The surface this binder covers on the ribosomal silencing factor RsfS from Bradymonadales is mostly helical, with loops contributing as well. It mixes hydrophobic side chains with many acidic ones. The binder is a nanobody of 122 residues, whose three variable loops are called CDR1, CDR2 and CDR3.

The target sequence is: MSNDTPLPSGSTPQTPSDGGNSDIYALNADEVDTETLARDIAGLTWDLKALNTKAIDLRGLVSYTDFVIVCTATSDRHVQAIAKHVQNSLSEAGYKPLGIEGVESGQWALIDFGDAILHIFNGSVRDEYDLERMWPDAPFLELEDGPDDLYGHFELQKL

The starting nanobody is: QVQLQESGGGLVQAGDSLRLSCTTSGSTFRLYTMGWFRQAPGEEREFGASININDYTNYADSVKGRFTISRDNAKNTVYLQMNSLKAEDTAVYYCAASQSLYSKREERYDYWGQGTQVTVSS

A model of the two together, with the target as the first chain:
Amino acid sequence: MSNDTPLPSGSTPQTPSDGGNSDIYALNADEVDTETLARDIAGLTWDLKALNTKAIDLRGLVSYTDFVIVCTATSDRHVQAIAKHVQNSLSEAGYKPLGIEGVESGQWALIDFGDAILHIFNGSVRDEYDLERMWPDAPFLELEDGPDDLYGHFELQKL
Amino acid sequence: QVQLQESGGGLVQAGDSLRLSCTTSGSTFRLYTMGWFRQAPGEEREFGASININDYTNYADSVKGRFTISRDNAKNTVYLQMNSLKAEDTAVYYCAASQSLYSKREERYDYWGQGTQVTVSS
């Protein structure tokens, strides 16, 4: 009996490629569950202590993406670090960005994954571009895993 | 079809160290977030630690500084090094795998091992 023995019959869950065909990233990008992608992007921002990460659910409201994820960084280098981490992690999972803007300046970075778009704002820039106002009718995706210490009011340095 | 098998549990004295291992089947191990959860008698199962595909780790407050999660993709194995064990660490420890890149909640984990008992006598 080798390590390739399958699970006993009747206890086998759907394979990753068959579980709603939403195996994230590594097996088939055409079948990516976009809600899972959005939640994973949010988690990657938390890895680097991004503040106040939110996911705006645009499904049924616009045609160009399903989710917009927004987070706040505390410096230009922090913007760059978050962008690099998200980009590298998703690329290793087999999901490459369609477009990347603003990373070098560290004021505002945008990473377009198609089904989800990440915006990383340096502190004071986030206040100026309150994306919640751009889609007032859009609900938020609930991010239950969010660390408590990364949410709230923060005294952020103005640029 | 992912099978998870824990090993390394047992009876130890308070202050001792113990290392748990969890071996997975299949070539996709490197693509899962791996987690350790634990359940003490009469308690709900609680998050202990996780490690994602980029080796980024998360820990419950109760184990920070004492437990270390690590992974070896070449061996399809995740480890939990438990140092300075206390009686309150007595629990069944479960290995779990998630298709998400970040998860501390048990409902986000799709595959679970059978668990291994760790008993810490005082």
């Amino acid at each position: 009996m080798s390590n390739d023995t399958p699970l006993p019959s009747g206890s086998t869950p759907q394979t990753p490629s068959d579980g709603g065909n939403s195996d994230i990233y590594a097996l088939n990008a055409d079948e990516v569950d976009t809600e899972t992608l959005a939640r994973d992007i949010a988690g990657l921002t938390w890895d680097l202590k991004a503040l106040n990460t939110k996911a705006i659910d645009l499904r049924g409201l616009v045609s160009y993406t399903d989710f917009v994820i927004v987070c706040t960084a505390t410096s230009d280098r922090h913007v760059q670090a978050i962008a690099k981490h998200v980009q590298n992690s998703l690329s290793e999972a087999g999901y490459k960005p369609l477009g990347i803007e603003g990373v070098e300046s560290g004021q505002w970075a945008l990473i377009d994954f198609g089904d989800a778009i990440l915006h990383i704002f340096n502190g004071s820039v986030r206040d100026e571009y309150d994306l919640e106002r751009m889609w007032p009718d859009a609900p938020f995706l609930e991010l239950e895993d969010g660390p408590d210490d990364l949410y709230g009011h923060f005294e952020l340095q103005k640029l | 079809q992912v099978q998870l098998q824990e090993s390394g549990g047992g009876l130890v004295q308070a202050g001792d160290s113990l290392r748990l291992s969890c071996t997975t089947s299949g070539s996709t191990f490197r693509l899962y977030t791996m987690g350790w959860f634990r359940q003490a008698p009469g308690e709900e199962r609680e998050f202990g630690a996780s490690i994602n595909i980029n080796d980024y780790t998360n820990y419950a407050d109760s184990v920070k500084g004492r437990f270390t999660i690590s992974r070896d993709n070449a061996k399809n194995t995740v480890y939990l090094q438990m140092n300075s064990l206390k009686a309150e660490d007595t629990a069944v420890y479960y290995c779990a795998a998630s298709q998400s890149l970040y998860s501390k909640r048990e409902e986000r984990y799709d595959y679970w091992g059978q668990g291994t008992q760790v008993t810490v006598s005082s």

Every structure and every change in binding here is computed rather than measured. Residues are numbered sequentially along each chain, without an antibody numbering scheme. Each mutant carries a swap in the nanobody and is compared with the baseline, the best design so far.

In CDR3, Tyr102 rests against the target's Gly43, Trp46 and Asp145. Is arginine in place of Tyr102 tolerated without loss of affinity? No, predicted affinity is lost. The mutant has no reliable placement on the target. Arginine might seem suited to an acidic neighborhood, but its charge probably cannot replace the packing of an aromatic ring.

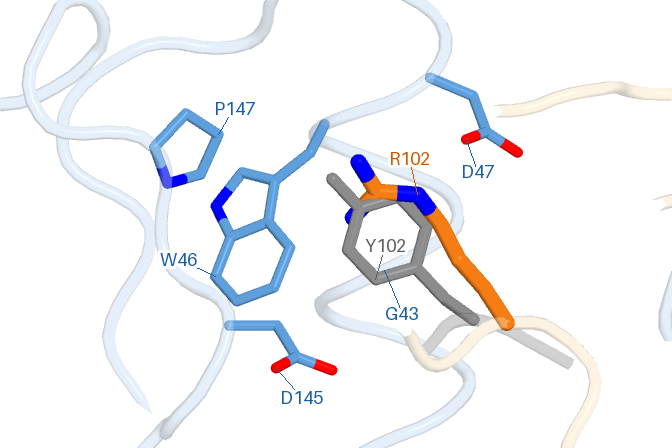
Arginine (orange) in place of Tyr102 (gray), with target residues including Gly43, Trp46 and Asp145 in blue. These views use one predicted model apiece and draw its polar contacts as dashes; the description keeps to bonds found in a majority of the models.

Arg30, in CDR1, has no steady partner on the target. Is binding gained or reduced with lysine in its place? Predicted binding is reduced, and the arrangement of the complex becomes uncertain. Both residues are positive, so arginine's reach or shape may matter, though the baseline's contacts do not show how.

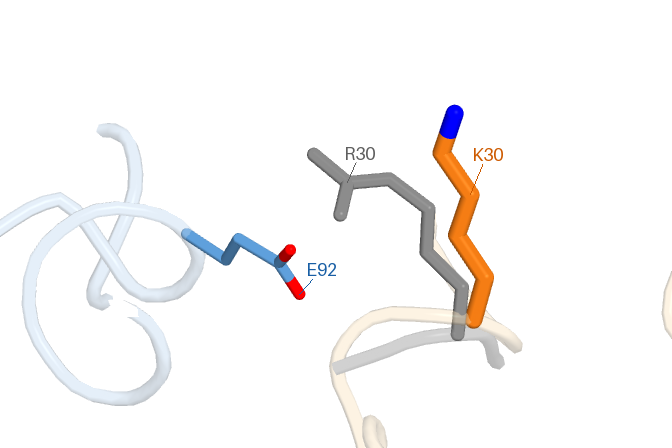
Lysine in place of Arg30, with the target's Glu92.

Tyr111 of CDR3 also makes no lasting contact with the target. Compared with the baseline, does the version with valine in place of Tyr111 bind better? No, computed binding declines. No trustworthy complex emerges, and no lost contact explains it; perhaps the tyrosine supports the shape of the loop.

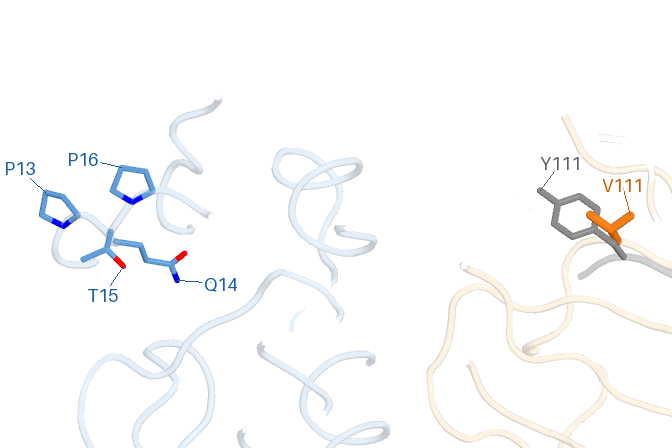
Valine in place of Tyr111, with the target's Pro13, Gln14, Thr15 and Pro16.

Ser100, in CDR3, only grazes the target's Ile24, Thr36 and Asp40. What is the effect on affinity of glycine in its place? Predicted affinity decreases, and the new contacts cannot be assigned. Glycine removes a hydroxyl and frees the backbone, either of which could unsettle the loop.

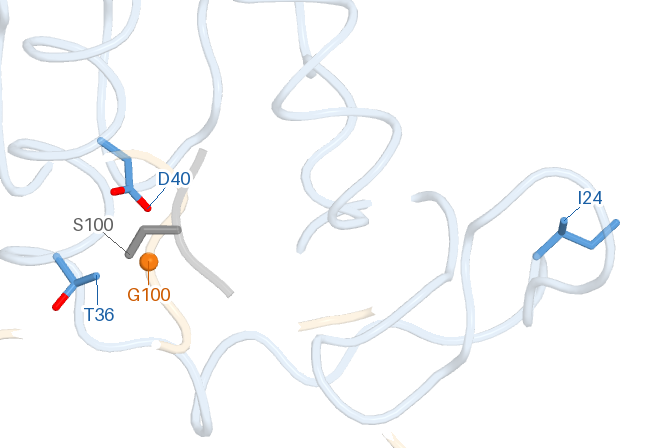
Glycine in place of Ser100, with the target's Ile24, Thr36 and Asp40.

Arg108 of CDR3 lies against the target's Arg39, bringing like charges together. Is glutamine in place of Arg108 tolerated without loss of affinity? No, affinity is predicted to fall, and the nanobody's position is left in doubt. A neutral residue should ease the repulsion, but the positive charge may be worth more on this broadly acidic surface than it costs locally.

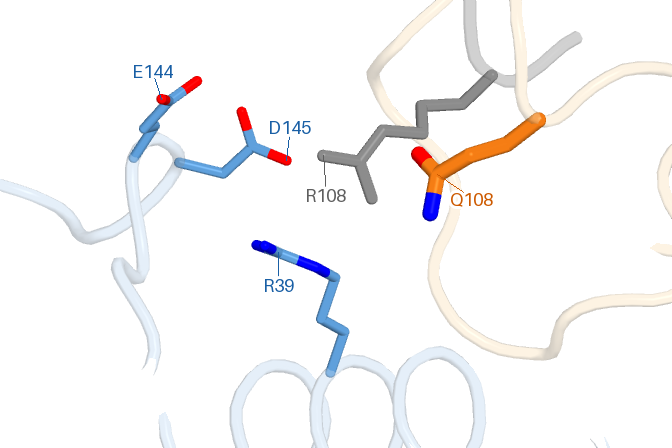
Glutamine in place of Arg108, with the target's Arg39, Glu144 and Asp145.

The baseline is still the starting design, with Tyr102 against the target's Gly43, Trp46 and Asp145. Is binding gained or reduced with threonine in place of Tyr102? It is reduced in the prediction, which offers no dependable complex. Threonine keeps a hydroxyl but is probably too short to cover the surface under the ring.

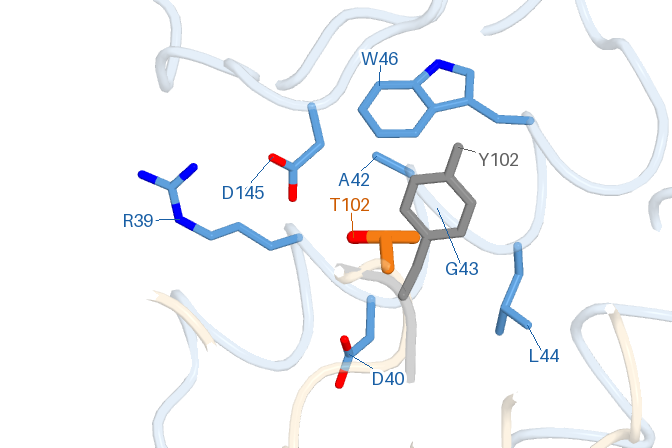
Threonine in place of Tyr102, laid onto the baseline's pose, with target residues including Gly43, Trp46 and Asp145.

Tyr32 sits in CDR1 without consistently touching the target. Does the version with lysine in place of Tyr32 improve on the baseline's binding? No, modelled binding declines, with no clear way for the chains to meet. The contacts offer no explanation, although a flexible, charged side chain may support the loops poorly.

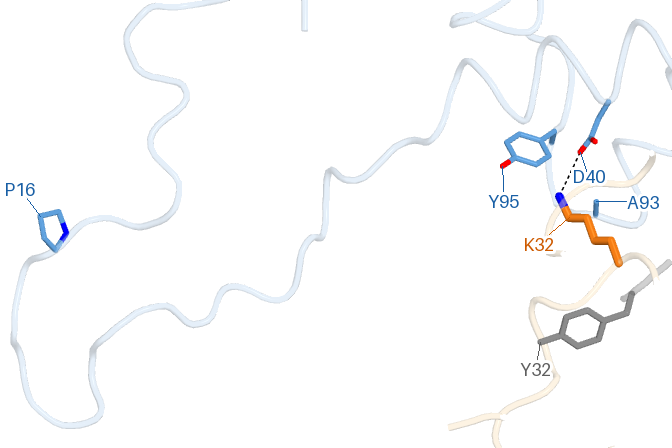
Lysine in place of Tyr32, with the target's Pro16, Asp40, Ala93 and Tyr95.

How does affinity respond to glutamate in place of Tyr102, the CDR3 ring that meets the target's Gly43, Trp46 and Asp145? Computed affinity decreases, and the interface is unresolved. The missing ring is a likely cause, and a negative charge near the target's Asp145 may add repulsion.

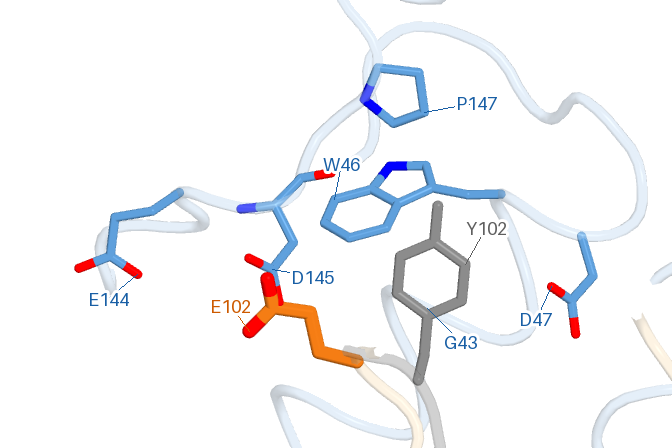
Glutamate in place of Tyr102, laid onto the baseline's pose, with target residues including Trp46, Asp47, Glu144 and Asp145.

Arg105, in CDR3, leans on the target's Glu144 and Asp145. Can leucine take its place without loss of affinity? No, a loss is predicted, and the mutant cannot be placed with confidence. Leucine offers these acidic loop residues neither an opposite charge nor a side-chain hydrogen bond, which plausibly accounts for the result.

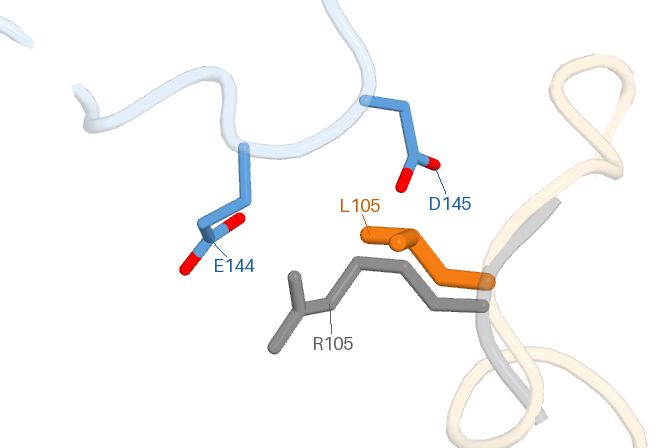
Leucine in place of Arg105, laid onto the baseline's pose, with the target's Glu144 and Asp145.

Isoleucine in place of Tyr102 puts a branched hydrocarbon where the ring touches the target's Gly43, Trp46 and Asp145. Is binding gained or reduced? Modelled binding is reduced, again without a credible complex. Taken with arginine, threonine and glutamate, this suggests that the position needs a broad, flat aromatic face, and that hydrophobicity alone is not enough.

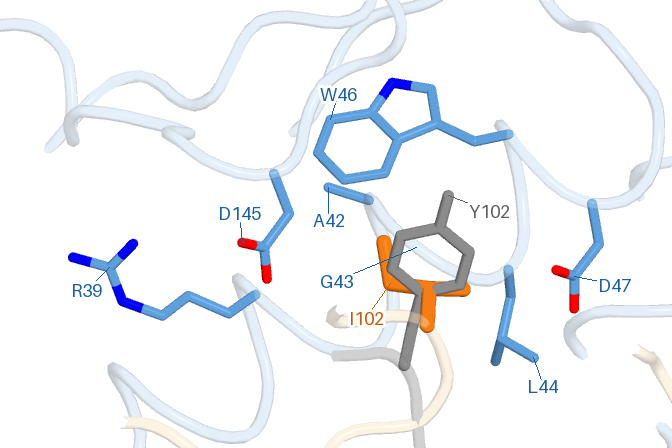
Isoleucine in place of Tyr102, laid onto the baseline's pose, with target residues including Gly43, Leu44 and Trp46.

In CDR2, Tyr56 nestles against the target's Asp47, Leu48 and His85. Compared with the baseline, does the version with phenylalanine in place of Tyr56 bind better? Yes, predicted binding improves, and this mutant becomes the baseline.

Phe56 keeps the same partners. Elsewhere, the nanobody's Ile53 now meets the target's Glu92, its Asn58 hydrogen bonds to Asp47, and its Leu101 reaches Leu44, while its Arg108 stops packing against Arg39. The ring appears to do the work at position 56, and shedding the hydroxyl may let the surrounding interface settle more closely.

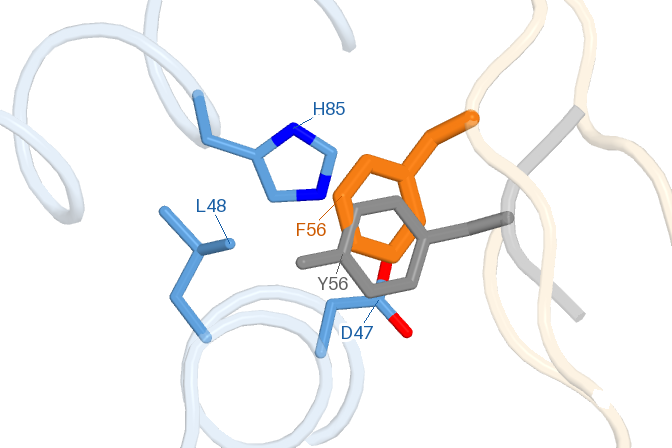
Phenylalanine in place of Tyr56, with the target's Asp47, Leu48 and His85.

In this baseline, Tyr32 of CDR1 still lacks a steady target contact. What does phenylalanine in place of Tyr32 do to affinity? Predicted affinity decreases sharply, and no convincing complex forms. The contacts do not explain this. Since lysine also fares poorly here, the position may need ring and hydroxyl together.

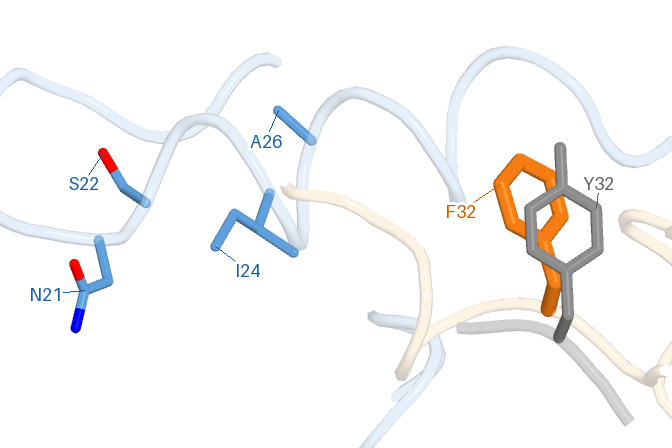
Phenylalanine in place of Tyr32, with the target's Asn21, Ser22, Ile24 and Ala26.

Ser27 is another CDR1 residue with no regular partner on the target. Is glutamate in its place tolerated without loss of affinity? No, the computed loss is large, and the binding geometry is uncertain. Added negative charge may be unwelcome near an acidic target, or the loop may change shape, but no contact establishes either cause.

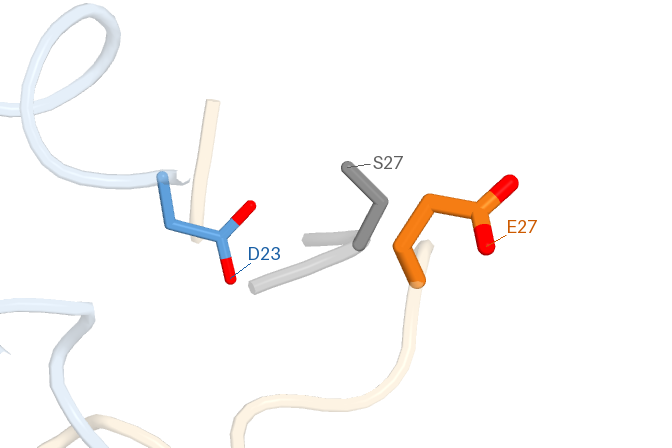
Glutamate in place of Ser27, with the target's Asp23.

Arg108 of CDR3 remains close to the like charge of the target's Arg39. Is binding gained or reduced with aspartate in place of Arg108? Predicted binding is greatly reduced, with no reliable interface to inspect. Aspartate could in principle pair with Arg39, but the target's Glu144 and Asp145 may repel it. As with glutamine, the result suggests that a long, positive side chain suits the wider surroundings.

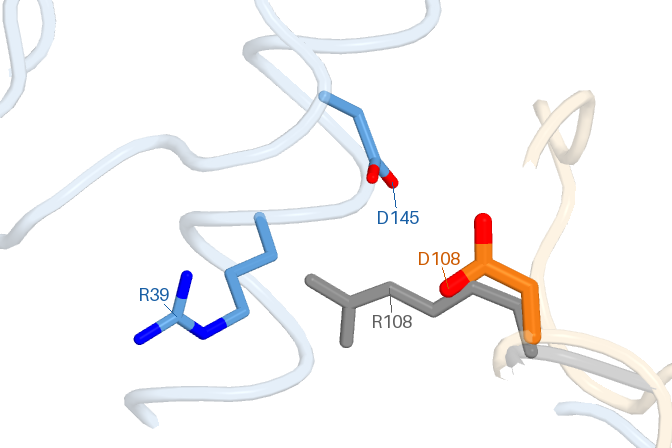
Aspartate in place of Arg108, laid onto the baseline's pose, with the target's Arg39 and Asp145.

In the current baseline, Tyr102 lies on the target's Gly43, Trp46 and Asp47. Does the version with tryptophan in place of Tyr102 bind better? Yes, modelled binding improves, and the swap is carried forward with Phe56.

Trp102 presses against the target's Gly43, Trp46 and Glu144. It hydrogen bonds to Asp47 and to the backbone of Gly43, while its own backbone bonds to Asp40. Glycine leaves a helix surface exposed, and the indole probably covers it well while supplying a hydrogen bond donor. The nanobody's Asn52 also gains a hydrogen bond to the target's Asp47. In exchange, its Ile53 leaves Ala93, its Leu101 leaves Leu44, and its Arg105 loses a salt bridge with Asp145.

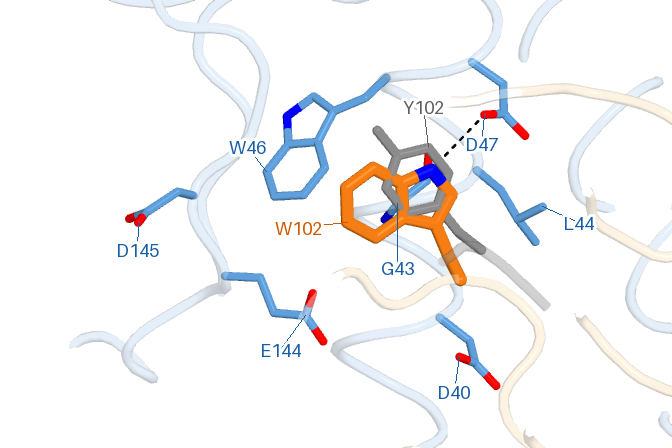
Tryptophan in place of Tyr102, with target residues including Asp40, Gly43, Trp46, Asp47 and Glu144.

Next along CDR3, Ser103 hydrogen bonds to the target's Glu144. What is the effect on affinity of threonine in place of Ser103? Predicted affinity increases, and the swap joins the baseline.

Thr103 keeps that bond. The nanobody's Leu31 gains contact with the target's Asp23, and its Ser100 now hydrogen bonds to Asp40, while the backbone of Trp102 ceases to. Threonine's extra methyl group may restrict the loop's motion while preserving the useful hydroxyl.

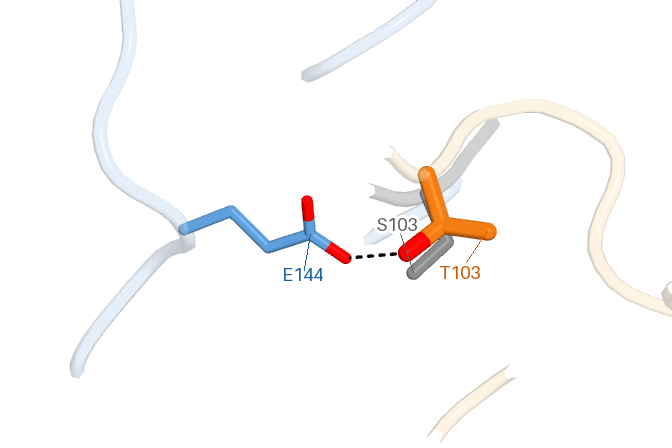
Threonine in place of Ser103, with the target's Glu144.

Leu31, in CDR1, lies across the target's Ser22, Asp23 and Ile24. Is threonine in place of Leu31 tolerated without loss of affinity? No, predicted affinity drops steeply, and the mutant finds no well-defined position. The shorter, more polar side chain probably cannot reproduce leucine's packing on this patch.

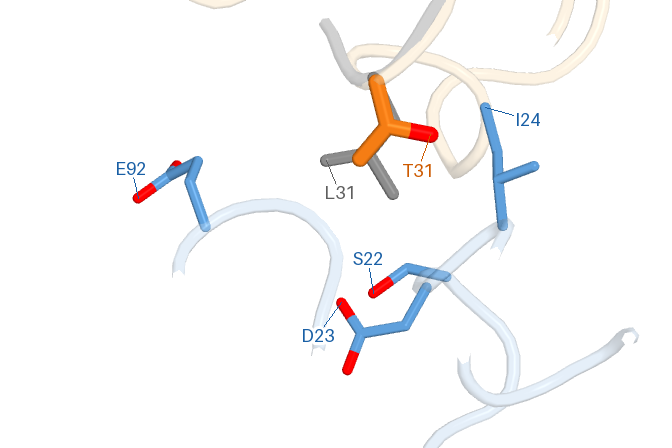
Threonine in place of Leu31, laid onto the baseline's pose, with the target's Ser22, Asp23, Ile24 and Glu92.

The best design overall has phenylalanine in place of Tyr56, tryptophan in place of Tyr102 and threonine in place of Ser103. It is predicted to bind far better than the starting nanobody, and its interface is modelled with confidence.

Its sequence is: QVQLQESGGGLVQAGDSLRLSCTTSGSTFRLYTMGWFRQAPGEEREFGASININDFTNYADSVKGRFTISRDNAKNTVYLQMNSLKAEDTAVYYCAASQSLWTKREERYDYWGQGTQVTVSS

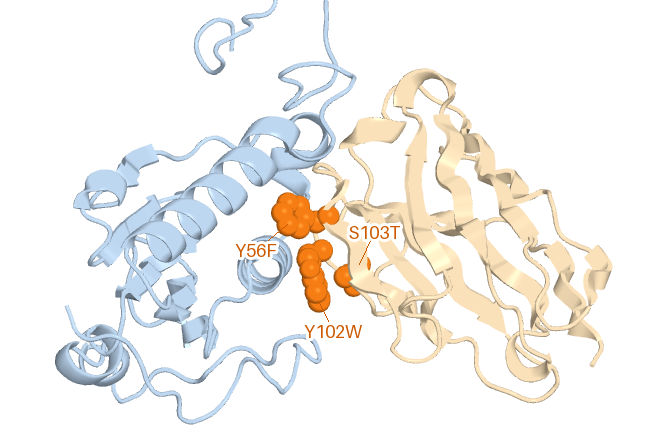
The whole final complex, with the target in pale blue, the nanobody in pale orange and the side chains that differ from the start as orange spheres.

For this target, the predictions favor an interface built around CDR3. Binder position 102 does best with a large aromatic side chain over the target's Gly43 and Trp46, tryptophan ahead of tyrosine. Beside it, Leu101 supplies hydrophobic packing against the target's Tyr25, Leu90 and Ala93. Hydroxyls and positive charges suit the acids: in the final model, the binder's Ser100 bonds to Asp40, its Thr103 and the backbone of its Lys104 bond to Glu144, its Arg105 rests on Glu144, and its Arg108 forms salt bridges with Asp40 and Glu144.

In CDR2, the predictions favor a plain aromatic ring at position 56, against the target's Asp47, Leu48 and His85, with the binder's Asn52 and Asn54 hydrogen bonding to the target's Asp47 and Ser89 respectively. In CDR1, they favor keeping Arg30, which ends up in a salt bridge with the target's Glu92, and the bulky Leu31 and Tyr32, which both meet the target's Ile24.

The same predictions argue against nonaromatic residues at binder position 102, giving up the arginines at 30, 105 or 108, adding acids at 27, 102 or 108, and trimming Leu31 or Ser100. They also favor leaving the binder's Tyr32 and Tyr111 intact, even though neither starts with a steady contact on the target.